# Redesigning a nanobody against a bacterial YCII-related domain-containing protein

The target is a bacterial YCII-related domain-containing protein: METTHVLYLATPPRPSFYMDATPEEYAVIEQHFAFLDGLRQQGKLVLAGPALDGAFGVAILKITDLDEARTIVATDPAVVTGLFTPSLHPLSLGPVTP

The starting nanobody, numbered sequentially along its chain: QVQLVESGGGLVQAGGSLRLSCAASGYLIFLYTVGWFRQAPGKEREGVAAMRRFSGSTLYADSVKGRFTISRDKGKNTVYLQMDSLKPEDTATYYCAAAGIFSGSGEYDHWGQGTQVTVSS

In silico complex, binder last:
């Protein structure tokens, strides 16, 4: 089974984070969004968004090499600052009927 | 699916006040920049007020500064437009819109159905 994508789960520091983030945390989130937009511009981001229950943010990366994904995610400002705890999972995704 | 539903429009005398609400479902409103727009018959749609995601920094059209106030309630997942000192020129359909996470400046991806505001002289 081949890796086609990498799931990047970004766990916030607390379940209430999206409701009560501080101004400093807002600034890191803006840098995190800029990081994701950079991946999107490179064709490496399929989708991203927060879980509505606050459990984590999701990003599906179009990257087939897990070590490459680890290297890239380690540069995420939210990971560098320790704001988000990353978890990376290789995926084998196929087409779905529309 | 993301939906925005405006409410609070109606008929009001000049000098009066209205509060519009924009209730969001399918996403957390404060993670997105939200704007209020209006369109009078025969005119182009124009921006009225906006609130930047996270920080809540606001921007107003010159024609409404000091009279209109945008605000939000995170717990109700709702954005408001308080409209005071209303003038007949404010008569329009008012729309709530939200920008996507990666939208360019001034691009809004999600729109409500609109609510009518009519200001009589």
């Amino acid at each position: 089974m081949e890796t086609t994508h990498v799931l990047y789960l970004a766990t916030p520091p607390r379940p209430s984070f999206y409701m009560d983030a501080t101004p400093e945390e807002y600034a890191v989130i803006e840098q995190h969004f800029a990081f994701l937009d950079g991946l999107r511009q490179q064709g490496k981001l399929v989708l991203a968004g927060p879980a509505l229950d606050g459990a984590f943010g999701v990003a599906i990366l179009k990257i087939t090499d897990l070590d490459e994904a680890r290297t890239i995610v380690a540069t995420d400002p939210a990971v560098v600052t320790g704001l988000f705890t990353p978890s990376l999972h290789p995926l084998s995704l196929g087409p779905v009927t529309p | 699916q993301v939906q925005l539903v405006e409410s609070g429009g109606g008929l009001v005398q000049a000098g009066g006040s209205l509060r519009l609400s924009c209730a969001a479902s399918g996403y957390l409103i404060f993670l997105y920049t939200v704007g209020w727009f209006r369109q009078a018959p025969g005119k182009e749609r124009e921006g009225v007020a906006a609130m930047r995601r996270f920080s809540g920094s606001t921007l107003y059209a010159d024609s409404v500064k000091g009279r209109f106030t945008i605000s939000r309630d995170k717990g109700k997942n709702t954005v408001y437009l308080q409209m005071d000192s209303l003038k007949p020129e404010d008569t329009a359909t008012y729309y709530c819109a939200a920008a996507g996470i990666f939208s360019g400046s001034g691009e809004y991806d999600h729109w409500g159905q609109g609510t009518q505001v009519t200001v009589s002289s």

Every structure and outcome here is a computed prediction, and none is a laboratory measurement.

1. F30G removes an aromatic side chain from the binder's CDR1. The starting design has no reliable placement on the target, so F30 has no assignable partners. Here's the takeaway for F30G: predicted binding deteriorates. The variant is no more settled, leaving no contacts to explain the decline, and we keep the start.

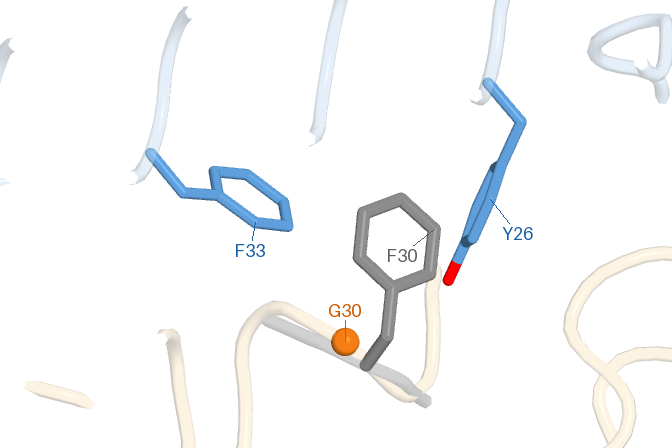
F30G near target Y26 and F33, with the old binder laid onto the new pose; close-ups show old side chains in gray, new ones in orange and target residues in blue. In every panel, a dashed line is a polar contact in that particular model; the description keeps to bonds found in a majority of the models.

2. R53M replaces a CDR2 arginine, whose partners are likewise unknown, with methionine. Basically, R53M pushes predicted binding downward, and we drop it. Losing the positive charge might matter, but without a credible pose that is a guess.

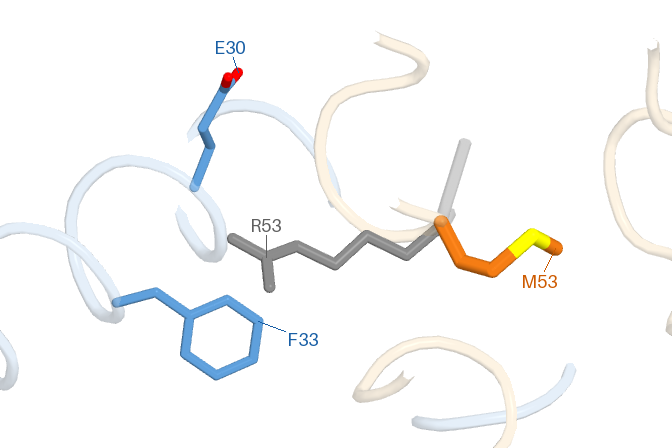
R53M with target E30 and F33.

3. Y27I and L31I put isoleucines in CDR1, while F54W and F102W enlarge the rings in CDR2 and CDR3. None of the old residues has defined contacts. Introduced into this binder, the set is a setback for predicted binding. The complex stays uncertain with the larger rings, and the start stands.

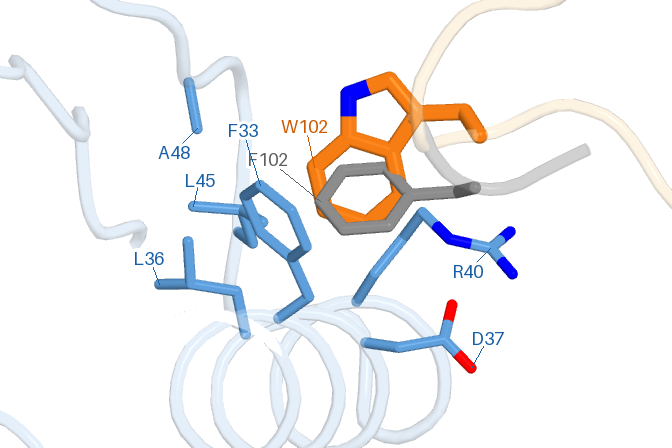
F102W with target F33, L36, D37, R40, L45 and A48.

4. L28Q and L31H make CDR1 more polar, and I101L and F102M reshape CDR3, again at positions with no established partners. The takeaway is that modelled binding deteriorates. No dependable pose emerges to tell these changes apart, so all are discarded.

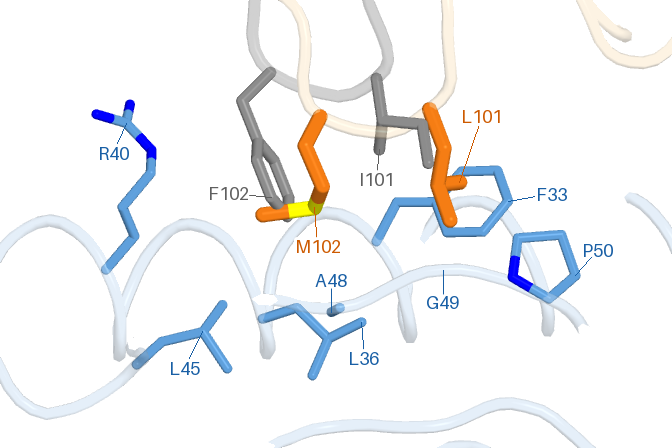
F102M and I101L with target residues including F33, L36, L45 and P50.

5. G26Y and F54Y add tyrosines, while I101V and F102I shrink the CDR3 side chains, still without any known contacts to go on. Together they push predicted binding downward. The placement remains unresolved, and we stay with the start.

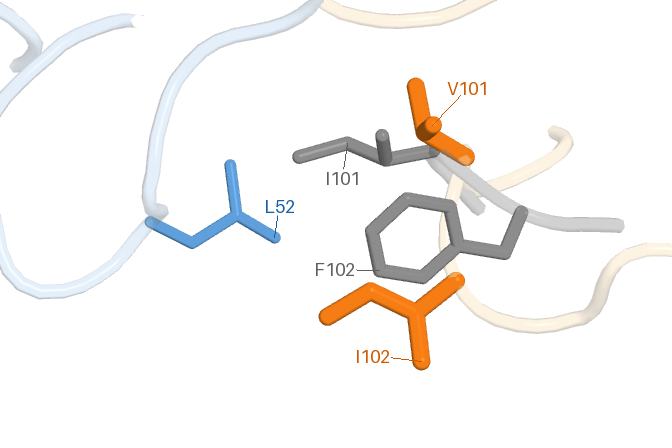
F102I and I101V near target L52, with the old binder laid onto the new pose.

6. R53M returns with T58A in CDR2 and S105G and G106E in CDR3, none with assigned partners. In this binder, the combination is a predicted setback and is dropped. Removing one positive charge and adding a negative one yields no clear interface.

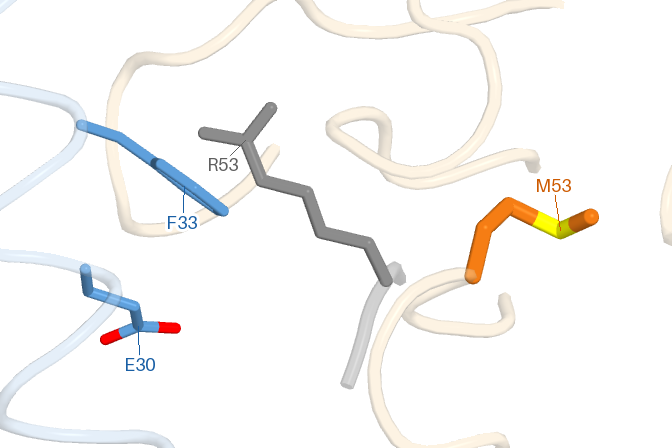
R53M, as part of the combined variant, with target E30 and F33.

7. F102N trades the CDR3 phenylalanine, its surroundings still undefined, for a small polar amide. Here's the takeaway: computed binding deteriorates, so F102 stays. Less hydrophobic surface could be the reason, though there is no trustworthy pose to check that against.

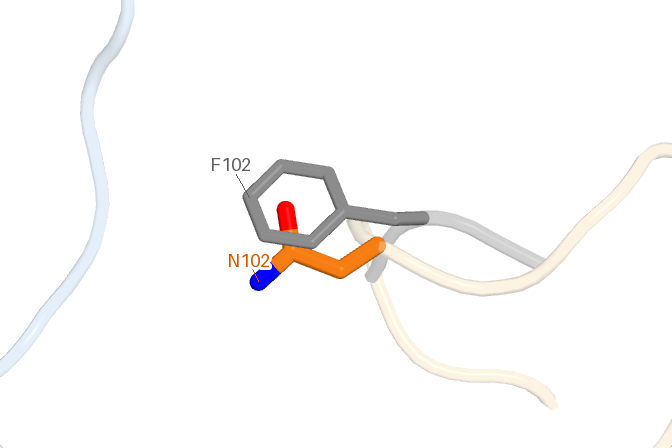
F102N, with the old binder laid onto the new pose and no target residue close enough to draw.

8. F54H puts a smaller, more polar ring at a CDR2 position with no known partners. Basically, F54H pushes predicted binding downward. Like the tryptophan and tyrosine variants, it leaves the binder without a settled position, and the start remains the best design so far.

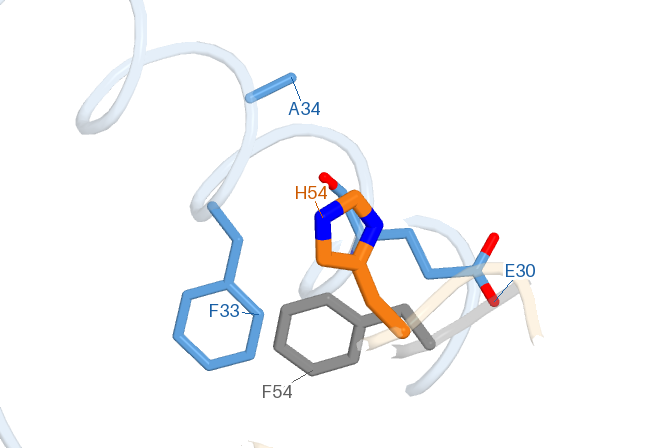
F54H near target E30, F33 and A34, with the old binder laid onto the new pose.

9. F54L replaces that same phenylalanine with a branched aliphatic side chain. Introduced into this binder, F54L is a large improvement for predicted binding, and we carry it forward. A well-defined complex appears, with L54 nestled against target Y26, I29, E30 and F33 on a helical surface. Leucine probably fits this patch in a way the flat, rigid rings do not.

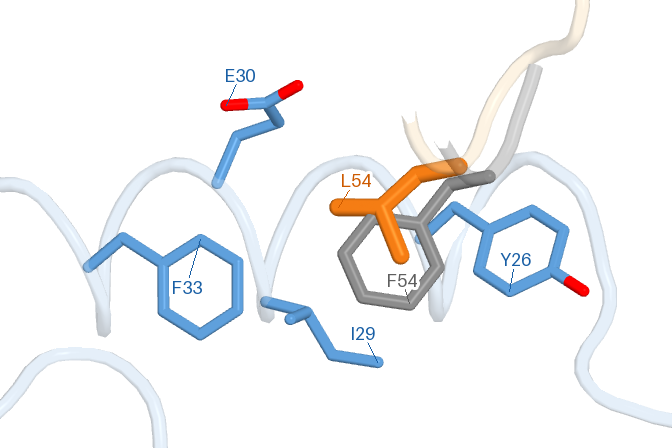
F54L with target Y26, I29, E30 and F33.

10. Y27F, F30G, R52K and I101M come together. Beforehand, binder Y27 has no persistent contact, F30 rests on target Y18, R52 forms a salt bridge with target E30, and I101 lies against target F33. The takeaway is that predicted binding improves, making this the best design so far. F27 remains free of steady contacts, K52 only grazes E30, and M101 keeps F33. G30 now hydrogen-bonds to Y18 through its backbone, while binder L31 and framework K74 gain packing on Y18, and K74 also bonds to its backbone. Removing the ring at 30 may let the binder close around Y18, but F30G alone was unfavorable in the starting design, and no single change can take the credit.

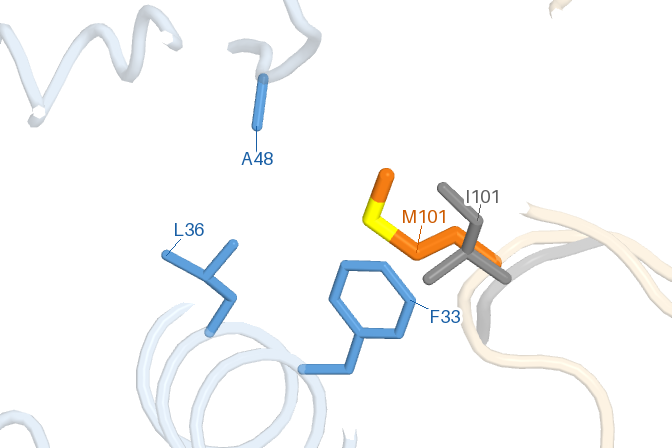
I101M with target F33, L36 and A48.

11. R53S shortens an arginine that forms a salt bridge with target E30 and leans on target F33. Basically, R53S pushes predicted binding sharply downward, and we keep the arginine. The defined pose disappears. Serine has neither the charge to pair with glutamate nor the length to cover the ring, so it probably forfeits both roles.

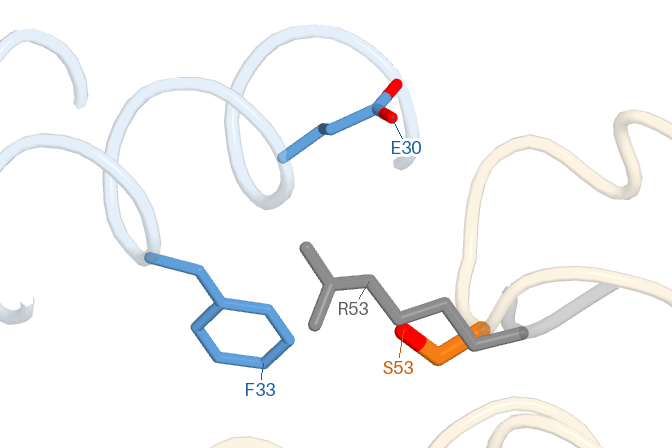
R53S with target E30 and F33.

12. L28N, G30D, L31I and M101R alter residues that all meet the target: L28 touches Y18 and L52, G30's backbone bonds to Y18, L31 touches Y18 and P50, and M101 touches F33. This set is a major setback for predicted binding and is discarded. The binder loses its placement. Polar and charged groups plausibly suit these largely hydrophobic surfaces poorly, though the individual effects cannot be separated.

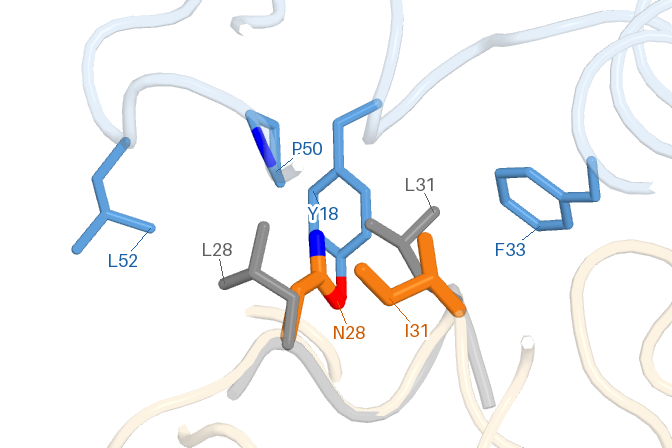
L28N and L31I with target Y18, F33, P50 and L52, the variant laid onto the earlier design's pose.

13. Y32R changes a CDR1 tyrosine that makes no lasting contact with the target. Here's the takeaway for Y32R: predicted binding improves, and this becomes the best design so far. R32 makes no lasting contact either, but binder L28 now also reaches target P50. The benefit may be indirect, through a small adjustment of the loop; the contacts say little more.

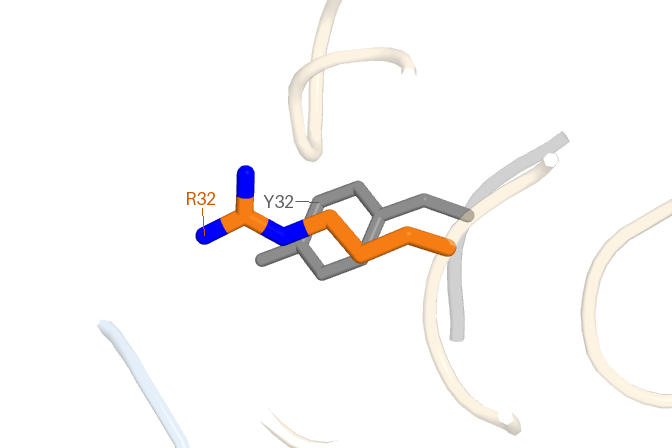
Y32R, with no target residue close enough to draw.

14. L28I, K52R, R53K and S55T are all conservative changes. Binder L28 sits against target Y18, P50 and L52, and R53 engages E30 and F33, while K52 and S55 just brush E30 and Y26, respectively. Together the changes push predicted binding steeply downward, so none is kept. No reliable pose survives. Isoleucine branches closer to the backbone than leucine, and lysine lacks arginine's flat guanidinium group, so shape may matter even where hydrophobicity and charge are preserved.

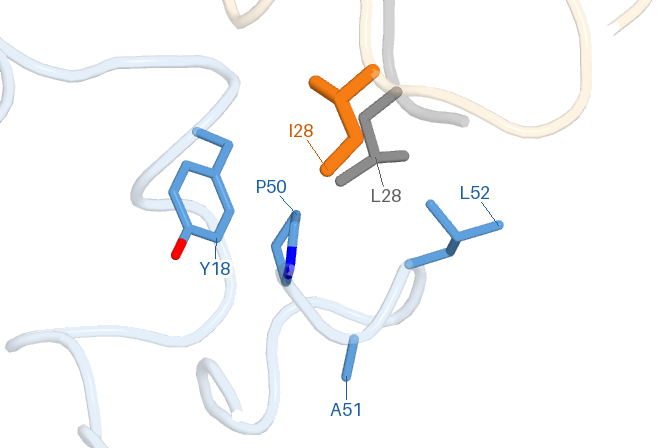
L28I with target Y18, P50, A51 and L52.

15. L54F restores the original ring where leucine contacts target Y26, I29, E30 and F33. Introduced into this binder, L54F is a large setback for predicted binding, and L54 stays. Phenylalanine touches the same residues, but binder L28 loses target P50, and both G30 and K74 lose their hydrogen bonds to Y18. The ring seems to shift the binder enough to loosen neighboring parts of the interface.

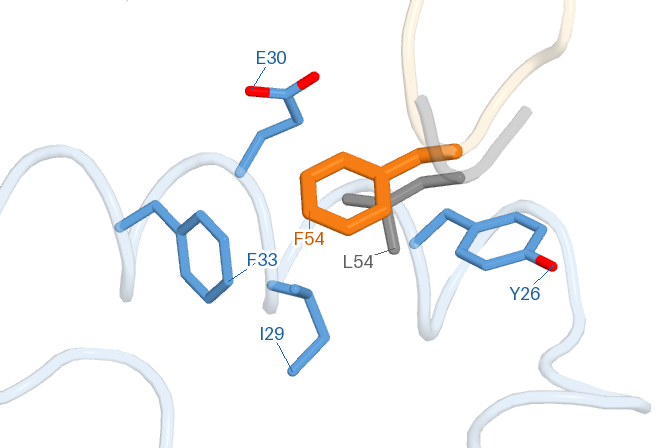
L54F with target Y26, I29, E30 and F33.

16. I29H, L31I, K52R and R53E span CDR1 and CDR2. Binder I29 bonds through its backbone to target Y18, L31 lies on Y18 and P50, K52 skims E30, and R53 pairs with E30 while covering F33. The takeaway is that modelled binding deteriorates badly, and we drop the set. The pose dissolves. A glutamate at 53 should repel target E30, making it the obvious suspect, although it is not tested alone.

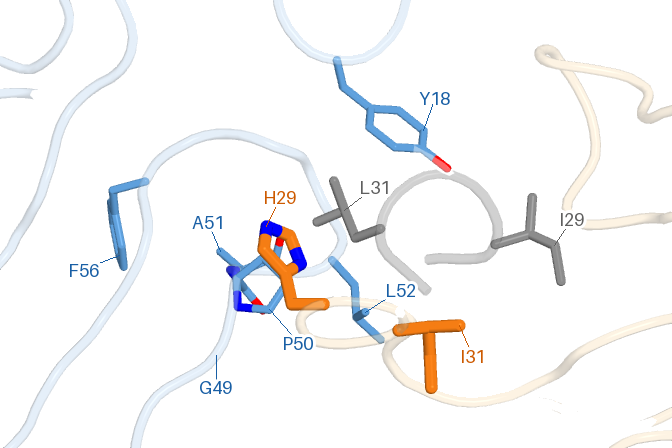
I29H and L31I with target residues including Y18, P50 and L52, the variant laid onto the earlier design's pose.

17. L28P, S55V, M101F and F102Y touch every CDR. Binder L28 contacts target Y18, P50 and L52, S55 grazes Y26, M101 meets F33, and F102 sits among L36, D37, R40 and L45. Basically, the set pushes predicted binding far downward and is not kept. CDR3 actually touches more, with F101 adding target G49 and P50, and Y102 adding F33 and A48, while V55 still just grazes Y26. However, P28 loses L52, G30 loses its bond to Y18, and K74 lets go of Y18 entirely. The extra packing apparently cannot make up for the weakened hold there.

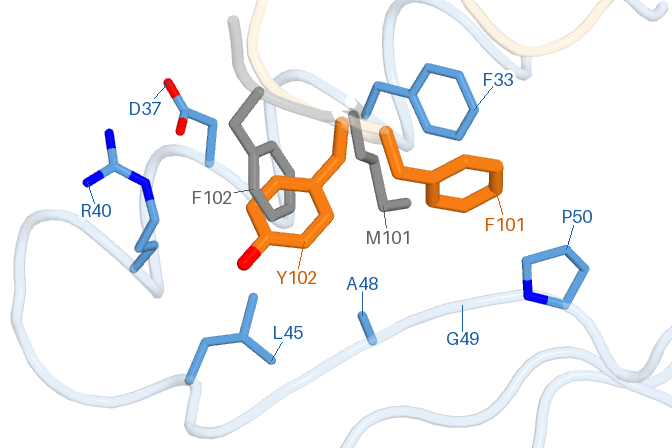
F102Y and M101F with target residues including F33, R40, L45, A48 and P50.

18. G30M adds a side chain to the glycine whose backbone bonds to target Y18. In this binder, G30M is a setback for predicted binding, so glycine stays. M30 lies against target Y18 and Y26, but its backbone bond is gone, and binder K74 leaves Y18 to bond with the backbone of M19. In this pose, bulk at 30 seems to displace better interactions than it supplies.

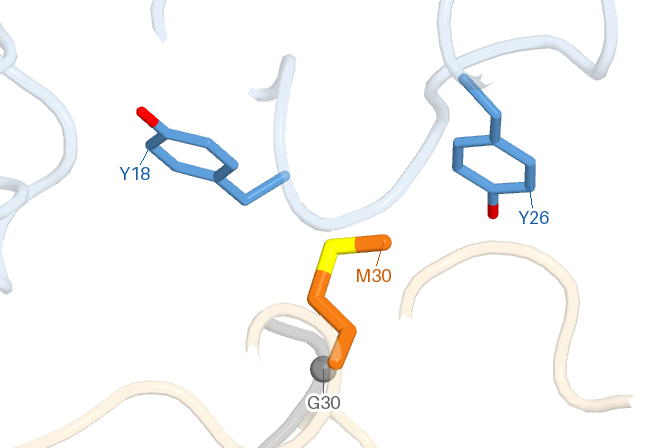
G30M with target Y18 and Y26.

19. G30L, R53M, L54F and M101F change the glycine bonded to target Y18, the arginine paired with E30, the leucine on the Y26–F33 patch and the methionine against F33. Here's the takeaway: predicted binding deteriorates severely, and the variant is dropped. Its placement is no longer reliable. That fits the earlier single changes at 30, 53 and 54, without showing which dominates here.

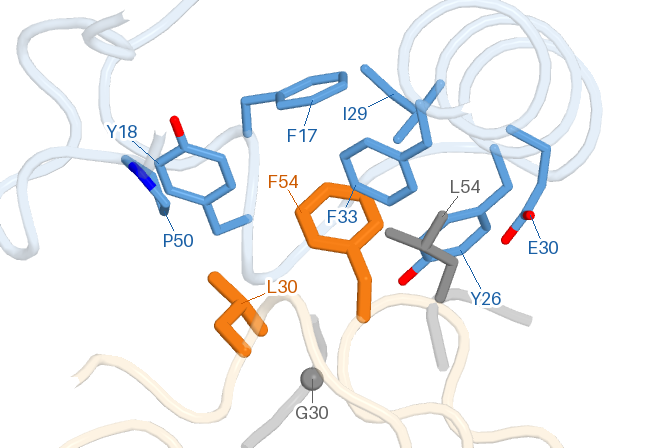
L54F and G30L with target residues including Y18, Y26, I29, E30 and F33.

The best design overall is variant 13, which carries Y27F, F30G, Y32R, R52K, F54L and I101M. It has a confidently modelled interface and far better predicted binding than the start.

Its sequence is: QVQLVESGGGLVQAGGSLRLSCAASGFLIGLRTVGWFRQAPGKEREGVAAMKRLSGSTLYADSVKGRFTISRDKGKNTVYLQMDSLKPEDTATYYCAAAGMFSGSGEYDHWGQGTQVTVSS

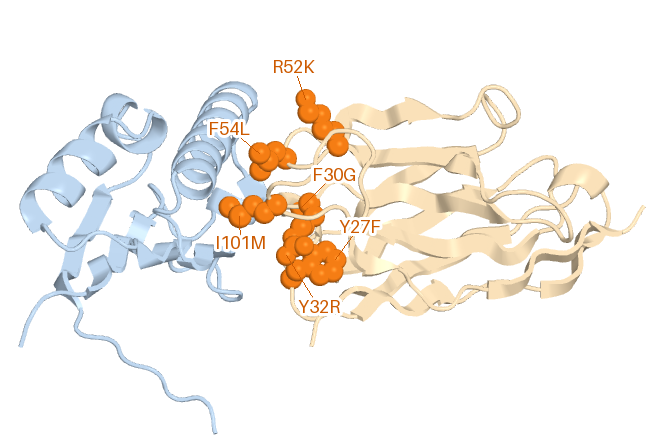
The whole final complex, with the target in pale blue, the binder in pale orange and side chains that differ from the start as orange spheres.

For this target, the predictions favor a binder that covers the helical face around Y26, E30 and F33 while holding Y18. The clearest preferences are leucine at binder position 54, rather than a ring, and arginine at 53, which both pairs with target E30 and lies against F33. In CDR3, hydrophobic M101 also meets F33, and F102 covers target L36, D37, R40 and L45, although the evidence for those exact side chains is thinner.

Around target Y18, the favored arrangement has binder leucines at 28 and 31, which also reach P50, and backbone hydrogen bonds from binder I29 and G30. Glycine at 30 appears useful once leucine occupies 54. Framework K74 completes the hold, bonding to the target's Y18 backbone and to Y26, and packing against Y18 and M19. Arginine is preferred to tyrosine at binder 32, despite making no steady contact.

The predictions argue against removing or reversing the charge at 53, adding bulk at 30 in this pose, and probably making the CDR1 leucines polar. Extra packing is not favored when it comes at the expense of the hydrogen bonds to target Y18.